Client: My target is a chorismate mutase from Methanomassiliicoccales, with this sequence: MDLETLREEIRKKDSMIIELIAERTALAEEIAKVKIETNEPLRDLEVEKKVITRYIDEGVSKGLSADTMKTVASALITEAVESESRLMNEDSGNLPAIGNADRQHLADDDK

The starting design is an 85-residue minibinder: HLLNPEQQAALLEYTGKDADEFISELRRLVEAGEITDDELIQRADDFIDDYAEEHGFTPAEKRFFQFTINTPVFELYLLRLDLNQ

In silico complex, binder last:
């Protein structure tokens, strides 16, 4: 196989990777919507640790660098967290008329 | 239920000094090699739960606080992995 053919195969793999990242991020966004509806935490460090560990373990089993897999997994988590941040900001402006209780609670400084 | 941006900013101001002190102590322990992954996560969970209870946070306030604490704690977890390589 010549160099140009190999480069074409890499471009195909890159497109597949990008699509999977987009799909993963869309699923993370749907999960975040469920968490918001059920008052669950949006960031769960045990889950994030498990993702990092799985990427490292599975990547190393395939001959990949642990540091590279840590970096890839952390980037994917960061992308998901940015999507969650957008969700928190998009829906926050439609508060019911709760009055000033939340503001007075948040404005109380006990320091 | 979500906090609006004004409520988010107010909560960050309300918690900021205590959060900074907590994160600084965790960073010291990570840099000194004195804390494990499980201990790091457990301390963050305990701080979030205890602080939210002490200050009477609503579920929406606690969820936002968890998000704001766990973001820098995740960075400390990554730092710990780097230092132990």
């Amino acid at each position: 196989m010549d160099l140009e053919t190999l480069r074409e195969e890499i471009r195909k793999k890159d497109s597949m990777i990008i699509e999977l990242i987009a799909e993963r991020t869309a699923l993370a966004e749907e999960i975040a919507k469920v968490k918001i509806e059920t008052n669950e935490p949006l960031r769960d460090l045990e889950v994030e640790k498990k993702v990092i560990t799985r990427y490292i373990d599975e990547g190393v089993s395939k001959g990949l660098s642990a540091d590279t897999m840590k970096t890839v997994a952390s980037a994917l988590i960061t992308e998901a967290v940015e999507s969650e941040s957008r969700l928190m900001n998009e829906d926050s402006g439609n508060l019911p008329a709760i009055g000033n209780a939340d503001r007075q609670h948040l404005a109380d400084d006990d320091k | 239920h979500l906090l609006n941006p004004e409520q988010q900013a107010a909560l960050l101001e309300y918690t900021g000094k205590d959060a900074d002190e907590f994160i600084s102590e965790l960073r010291r322990l990570v840099e000194a090699g004195e804390i494990t992954d499980d201990e790091l996560i457990q301390r963050a969970d305990d701080f979030i739960d205890d602080y939210a209870e002490e200050h009477g946070f609503t579920p929406a306030e606690k969820r936002f606080f968890q998000f704001t604490i766990n973001t820098p704690v995740f960075e400390l977890y990554l730092l710990r992995l780097d230092l132990n390589q």

What does the site look like?

Consultant: The binder's third helix does most of the work. It runs from the target's N39 to R43 loop across helical surfaces bearing L45, I52, I77, V81 and M88, and ends near target K70. Binder helix 2 meets target L45, E46 and K49, while the binder's N-terminus lies near target M88 and S92. All structures and effects on binding here are computed predictions, not measurements. Each variant builds on the best design so far, which I call the baseline.

Client: What happens with E6A, R63Q and Q66N in the binder?

Consultant: Together they are predicted to be strongly beneficial, and this variant becomes the baseline. On helix 3, R63 hydrogen-bonds to target N39 and the I36 backbone, whereas Q63 bonds to the backbone of E40 and L42. N66 trades packing against target P41 for a bond to the R43 backbone. On helix 1, A6 gives up a salt bridge to target R103. The pose shifts, and binder N70 loses its own bond to R43. The shorter amides seem to suit the loop's exposed backbone, though this variant cannot separate the edits.

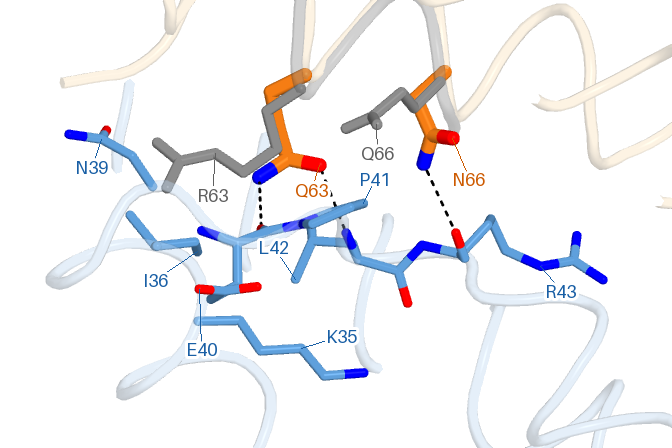
R63Q and Q66N beside target N39 to R43, with old side chains gray, new ones orange and target residues blue. Throughout, dashed lines are the polar contacts of just the one model drawn; the description keeps to bonds found in a majority of the models.

Client: How about Q8T, Y14H and F67W?

Consultant: That set is predicted to be deleterious. T8 loses a hydrogen bond to target N89, and position 14 has no stable contact either way. W67 keeps the phenylalanine's partners, including target V81 and M88, and adds L42, but the binder moves and its L2 leaves target D91. Either the bulkier ring or the lost bond could be responsible.

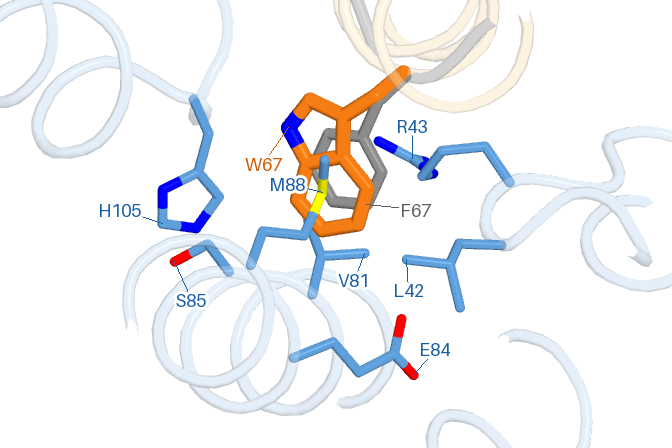
F67W among target L42, R43, V81 and M88, with the old binder superimposed on the new pose.

Client: And L2W, I41W and D82Y?

Consultant: These are predicted to be strongly deleterious. No reliable arrangement of the complex emerges, so I can only describe what is replaced. Binder L2 rests against target I36, M88 and D91, I41 against L45 and K49, and D82 pairs with K70. Large aromatics may crowd those places, and tyrosine cannot keep the salt bridge.

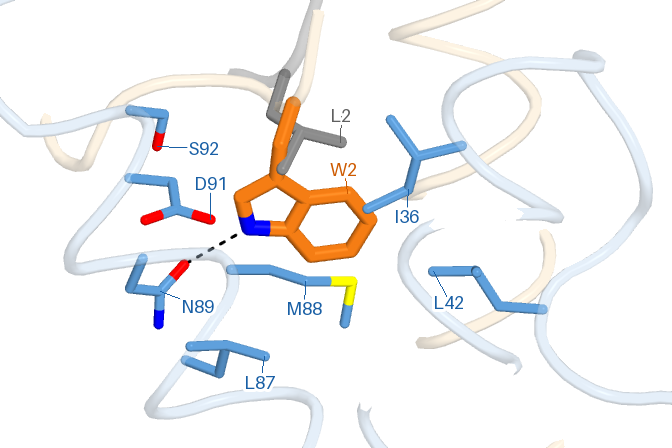
L2W near target I36, M88 and D91.

Client: What do N4Y, I41Y and N70V do?

Consultant: The combination is predicted to be strongly deleterious. Y4, in the binder's opening loop, extends a faint contact with target S92 into packing against S92, L95 and P96. Y41 adds target E46 to L45 and K49, and V70 stays against R43 and L45. These contacts don't explain the drop, and they show that touching more of the target need not help.

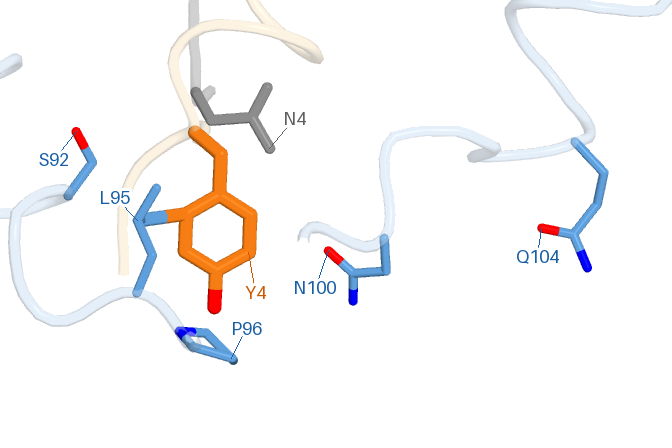
N4Y near target S92, L95 and P96.

Client: What about E61Q, Q63M and N66Q?

Consultant: This variant is predicted to be deleterious. M63 lies against target I36, N39 and L42, but lacks the amide that bonds to the loop backbone. Q66 returns to target P41 and loses the R43 backbone bond, which binder N70 regains as the pose shifts. Position 61 stays out of steady contact, so I suspect the lost bonds at 63 and 66.

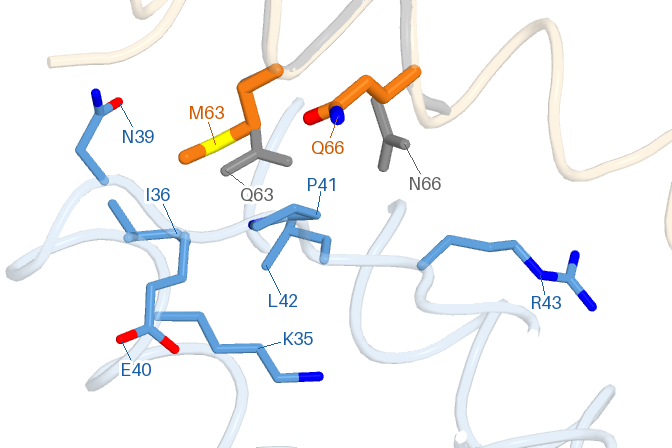
Q63M and N66Q along target I36 and the N39 to R43 loop.

Client: What does N70A do alone?

Consultant: It is predicted to be neutral, and the baseline stays. Alanine touches target R43 and L45 just as asparagine does, although the pose shifts and binder F74 parts from L45. The amide at 70 appears dispensable here.

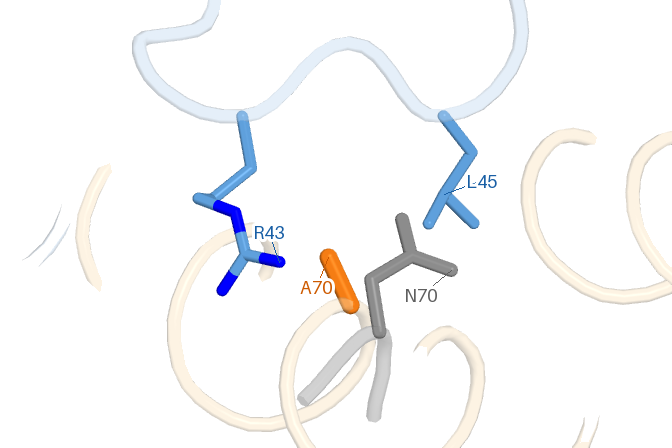
N70A beside target R43 and L45.

Client: And E61L?

Consultant: That edit is predicted to be deleterious. E61, on helix 3, has no lasting target partner, and leucine only grazes target I98 and D102. The contacts offer no clear cause, though leaving a hydrophobic side chain exposed is generally unfavorable.

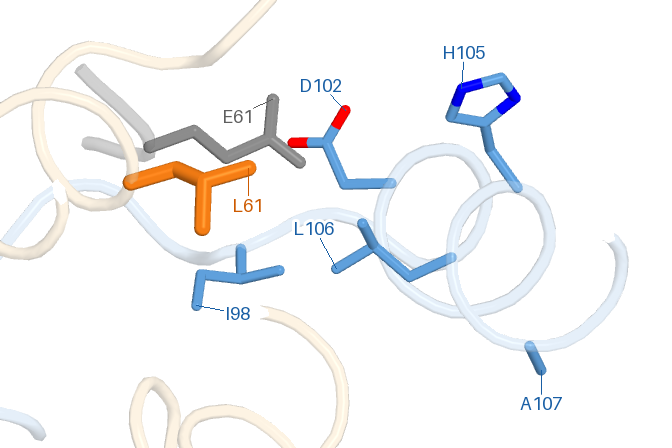
E61L near target I98, D102 and L106.

Client: What if Q63R restores the original arginine?

Consultant: The reversal is predicted to be deleterious. Arginine bonds again to target N39 and the I36 backbone, giving up the bonds to the E40 and L42 backbone. This edit stands alone, so it shows that glutamine itself contributes, probably because its amide can both donate and accept hydrogen bonds at a suitable reach.

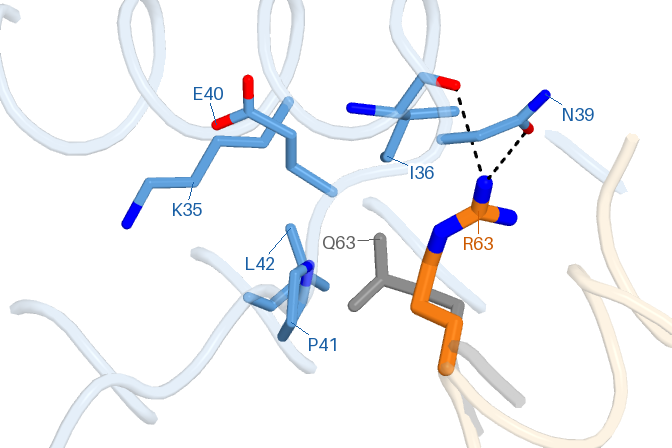
Q63R beside target I36, N39, E40 and L42.

Client: How does E61H fare?

Consultant: Histidine is predicted to be neutral, so E61 stays. Neither residue holds a steady target contact. Set beside the leucine result, this suggests that polarity matters more than negative charge here.

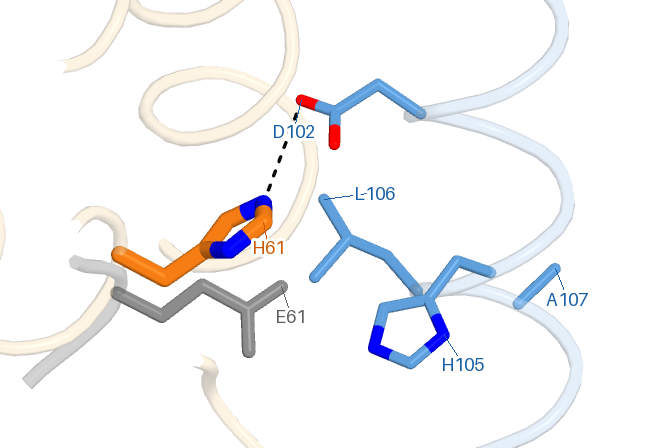
E61H near target D102, H105 and L106.

Client: What about L3E, D37N and Q63E?

Consultant: They are predicted to be strongly deleterious, leaving the binder without a dependable placement. In the baseline, the L3 backbone bonds to target S92, and D37 on helix 2 forms a salt bridge with target K49. N37 removes that charge, while E63 lacks glutamine's ability to donate a bond to a backbone carbonyl. Either could hurt, and L3E may contribute too.

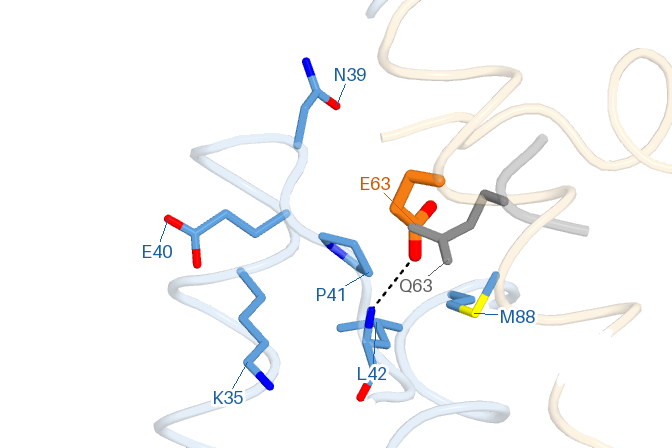
Q63E beside target E40, P41 and L42.

Client: And P5K, D45K and N70A?

Consultant: This trio is predicted to be beneficial, and all three edits enter the baseline. On helix 1, K5 brushes target N89 where proline brushes S92. On helix 2, K45 gains a light contact with target E46. A70 stays against target R43 and L45 in a shifted pose. Since N70A alone is neutral, the lysines are the likelier source, perhaps by complementing nearby acidic residues, but such faint contacts settle little.

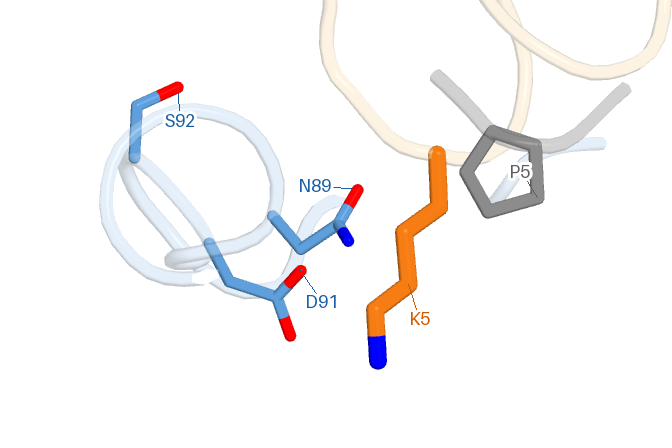
P5K near target N89, D91 and S92.

Client: From there, what does A70E do?

Consultant: It is predicted to be neutral, and A70 is kept. Glutamate touches target R43 but not L45. As the pose adjusts, binder V73 and F74 also leave L45, while binder L40 reaches it and D37 pairs with target K49. The gains and losses may cancel.

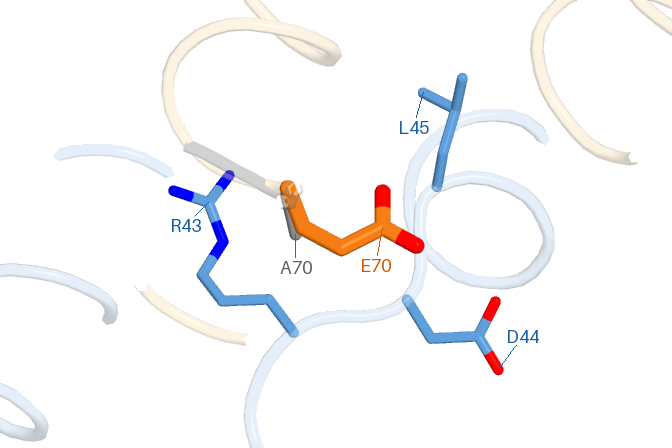
A70E beside target R43, D44 and L45.

Client: What about L3K, N66I and Y77R?

Consultant: The set is predicted to be strongly deleterious, with no trustworthy pose to inspect. Isoleucine cannot make N66's side-chain bond to the target's R43 backbone. Y77, on helix 3, lies against target K49 and I52, so arginine would put positive charge beside a lysine. L3 only skims target M88. The edits at 66 and 77 look riskier, but neither is isolated.

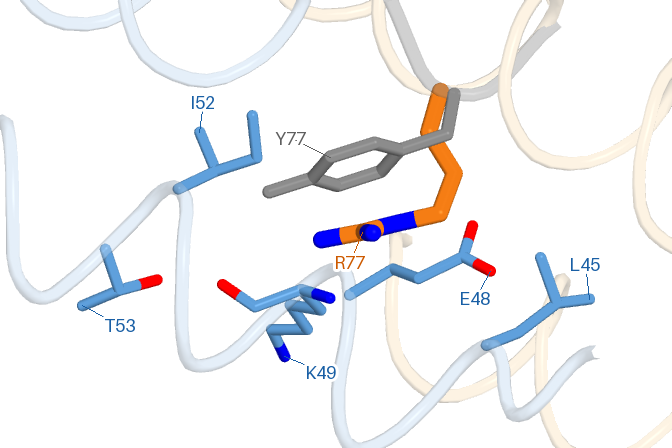
Y77R near target K49 and I52, with the variant superimposed on the earlier design's pose.

Client: And K5R?

Consultant: This swap is predicted to be neutral, so K5 remains. Both side chains are positive and make only glancing contact with target N89, which fits a position at the rim of the interface.

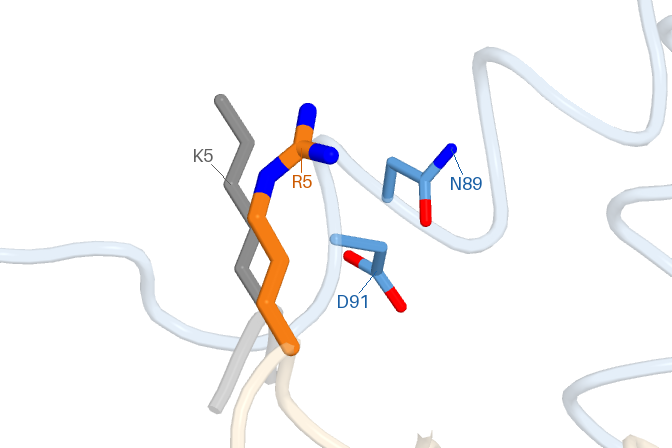
K5R near target N89 and D91.

Client: How do Y14W, D38Q and Q63N fare?

Consultant: Together they are predicted to be deleterious. W14 just reaches target L106. Q38 exchanges a salt bridge with target K49 for a hydrogen bond to E46. N63 keeps the bonds to the target's E40 and L42 backbone but no longer packs against L42. The lost charge pair or the shorter reach could account for the result.

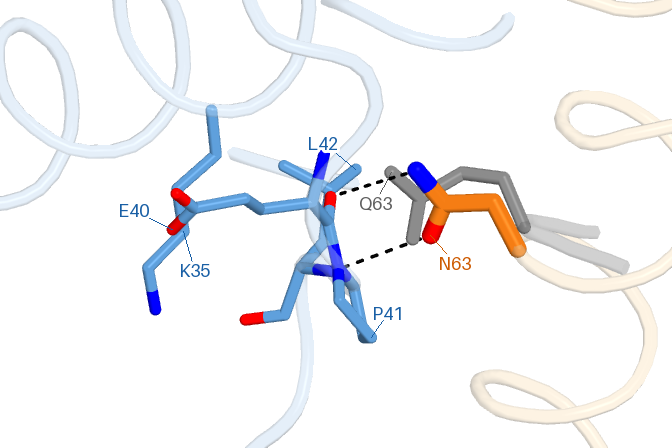
Q63N beside target E40, P41 and L42.

Client: What about I41T, F57L and F67L?

Consultant: That variant is predicted to be strongly deleterious. L67 keeps target M88 and gains L42, but loses R43, V81 and S85 as the pose shifts. T41 keeps target L45 and bonds to E46, but loses K49. Position 57, in a binder loop, has no steady contact before or after. My inference is that the smaller side chains at 41 and 67 cover their patches poorly.

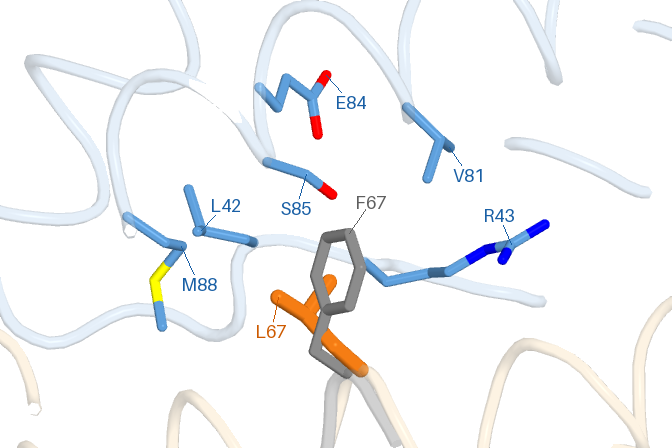
F67L among target L42, R43, V81, S85 and M88.

Client: And I41E by itself?

Consultant: It is predicted to be strongly deleterious. Glutamate gains a salt bridge with target K49, but sits close to the like charge of E46 and loses isoleucine's packing against L45. Binder F74 loses L45 as well. A new charge pair apparently cannot repay the repulsion and the lost hydrophobic contact.

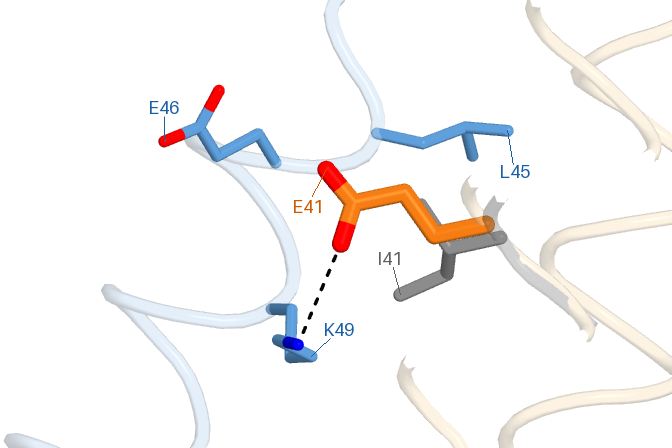
I41E beside target L45, E46 and K49.

Client: What do Q7F, E61H and F67Y do?

Consultant: These edits are predicted to be deleterious. Y67 hydrogen-bonds to target E84 and reaches L42 but loses S85, and the shifted binder's L2 leaves target I36. Position 7 has no stable partner, and 61 only swaps faint contacts. With E61H neutral on an earlier baseline, the added hydroxyl at 67 is a reasonable suspect, though Q7F is not excluded.

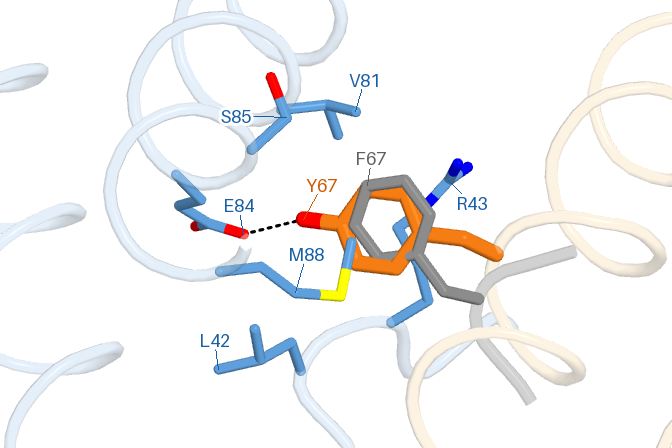
F67Y among target R43, V81, E84, S85 and M88.

Client: What about R80L?

Consultant: It is predicted to be beneficial and joins the baseline. Neither side chain at this helix 3 position steadily touches the target, so the effect looks indirect. The pose shifts, and salt bridges appear from binder D37 to target K49 and from binder E61 to target R103. The contacts don't reveal why leucine brings that about.

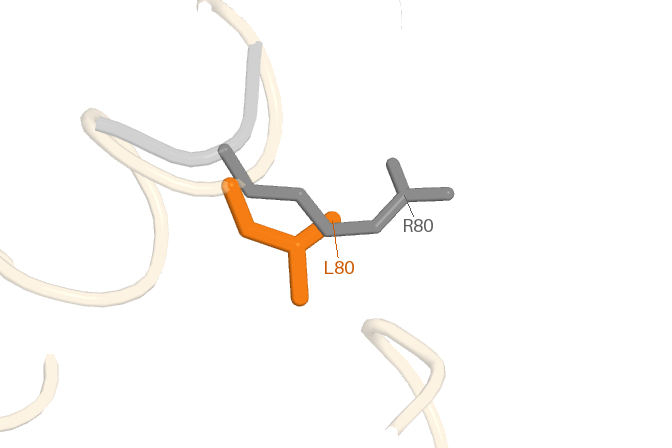
R80L on the binder, with no target residue near enough to be drawn.

Client: Which design comes out best overall?

Consultant: The one carrying P5K, E6A, D45K, R63Q, Q66N, N70A and R80L. It is predicted to be far better than the start, with a confidently modelled interface. Its sequence is: HLLNKAQQAALLEYTGKDADEFISELRRLVEAGEITDDELIQRAKDFIDDYAEEHGFTPAEKQFFNFTIATPVFELYLLLLDLNQ

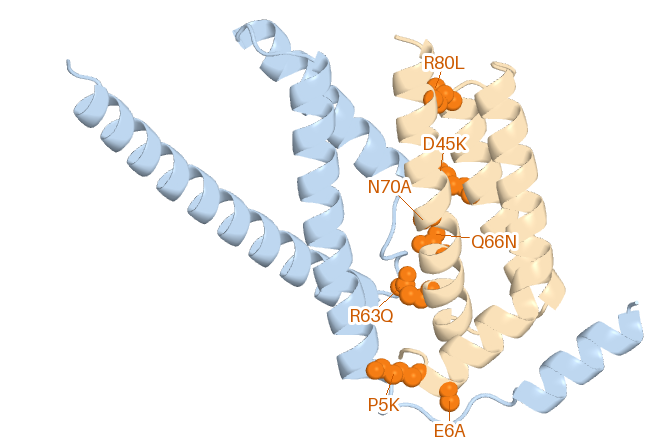
The whole final complex, with the target pale blue, the binder pale orange and side chains that differ from the start as orange spheres.

Client: So what does this target want from a binder?

Consultant: The predictions favor amides that bond to the backbone of the target's E40 to R43 loop: glutamine at binder position 63 and, less certainly, asparagine at 66. They favor isoleucine at 41 against target L45, and phenylalanine at 67 against V81 and M88, although every alternative at 67 comes with other edits.

Binder V73, F74, Y77 and L78 extend the packing over target L45, I52, S74 and I77, and L2 covers I36 and M88. Acidic residues surround this core, with binder D37 and D38 facing target K49, E61 facing R103, and D82 facing K70. Those roles rest mostly on modelled contacts. There is more freedom at 70, which accepts asparagine, alanine or glutamate, and at 5, which takes lysine or arginine.

The predictions argue most directly against glutamate at 41, arginine at 63 and leucine at 61. Combined edits also caution against large aromatics or threonine at 41, changing the ring at 67, and removing the amides that hold the target's loop.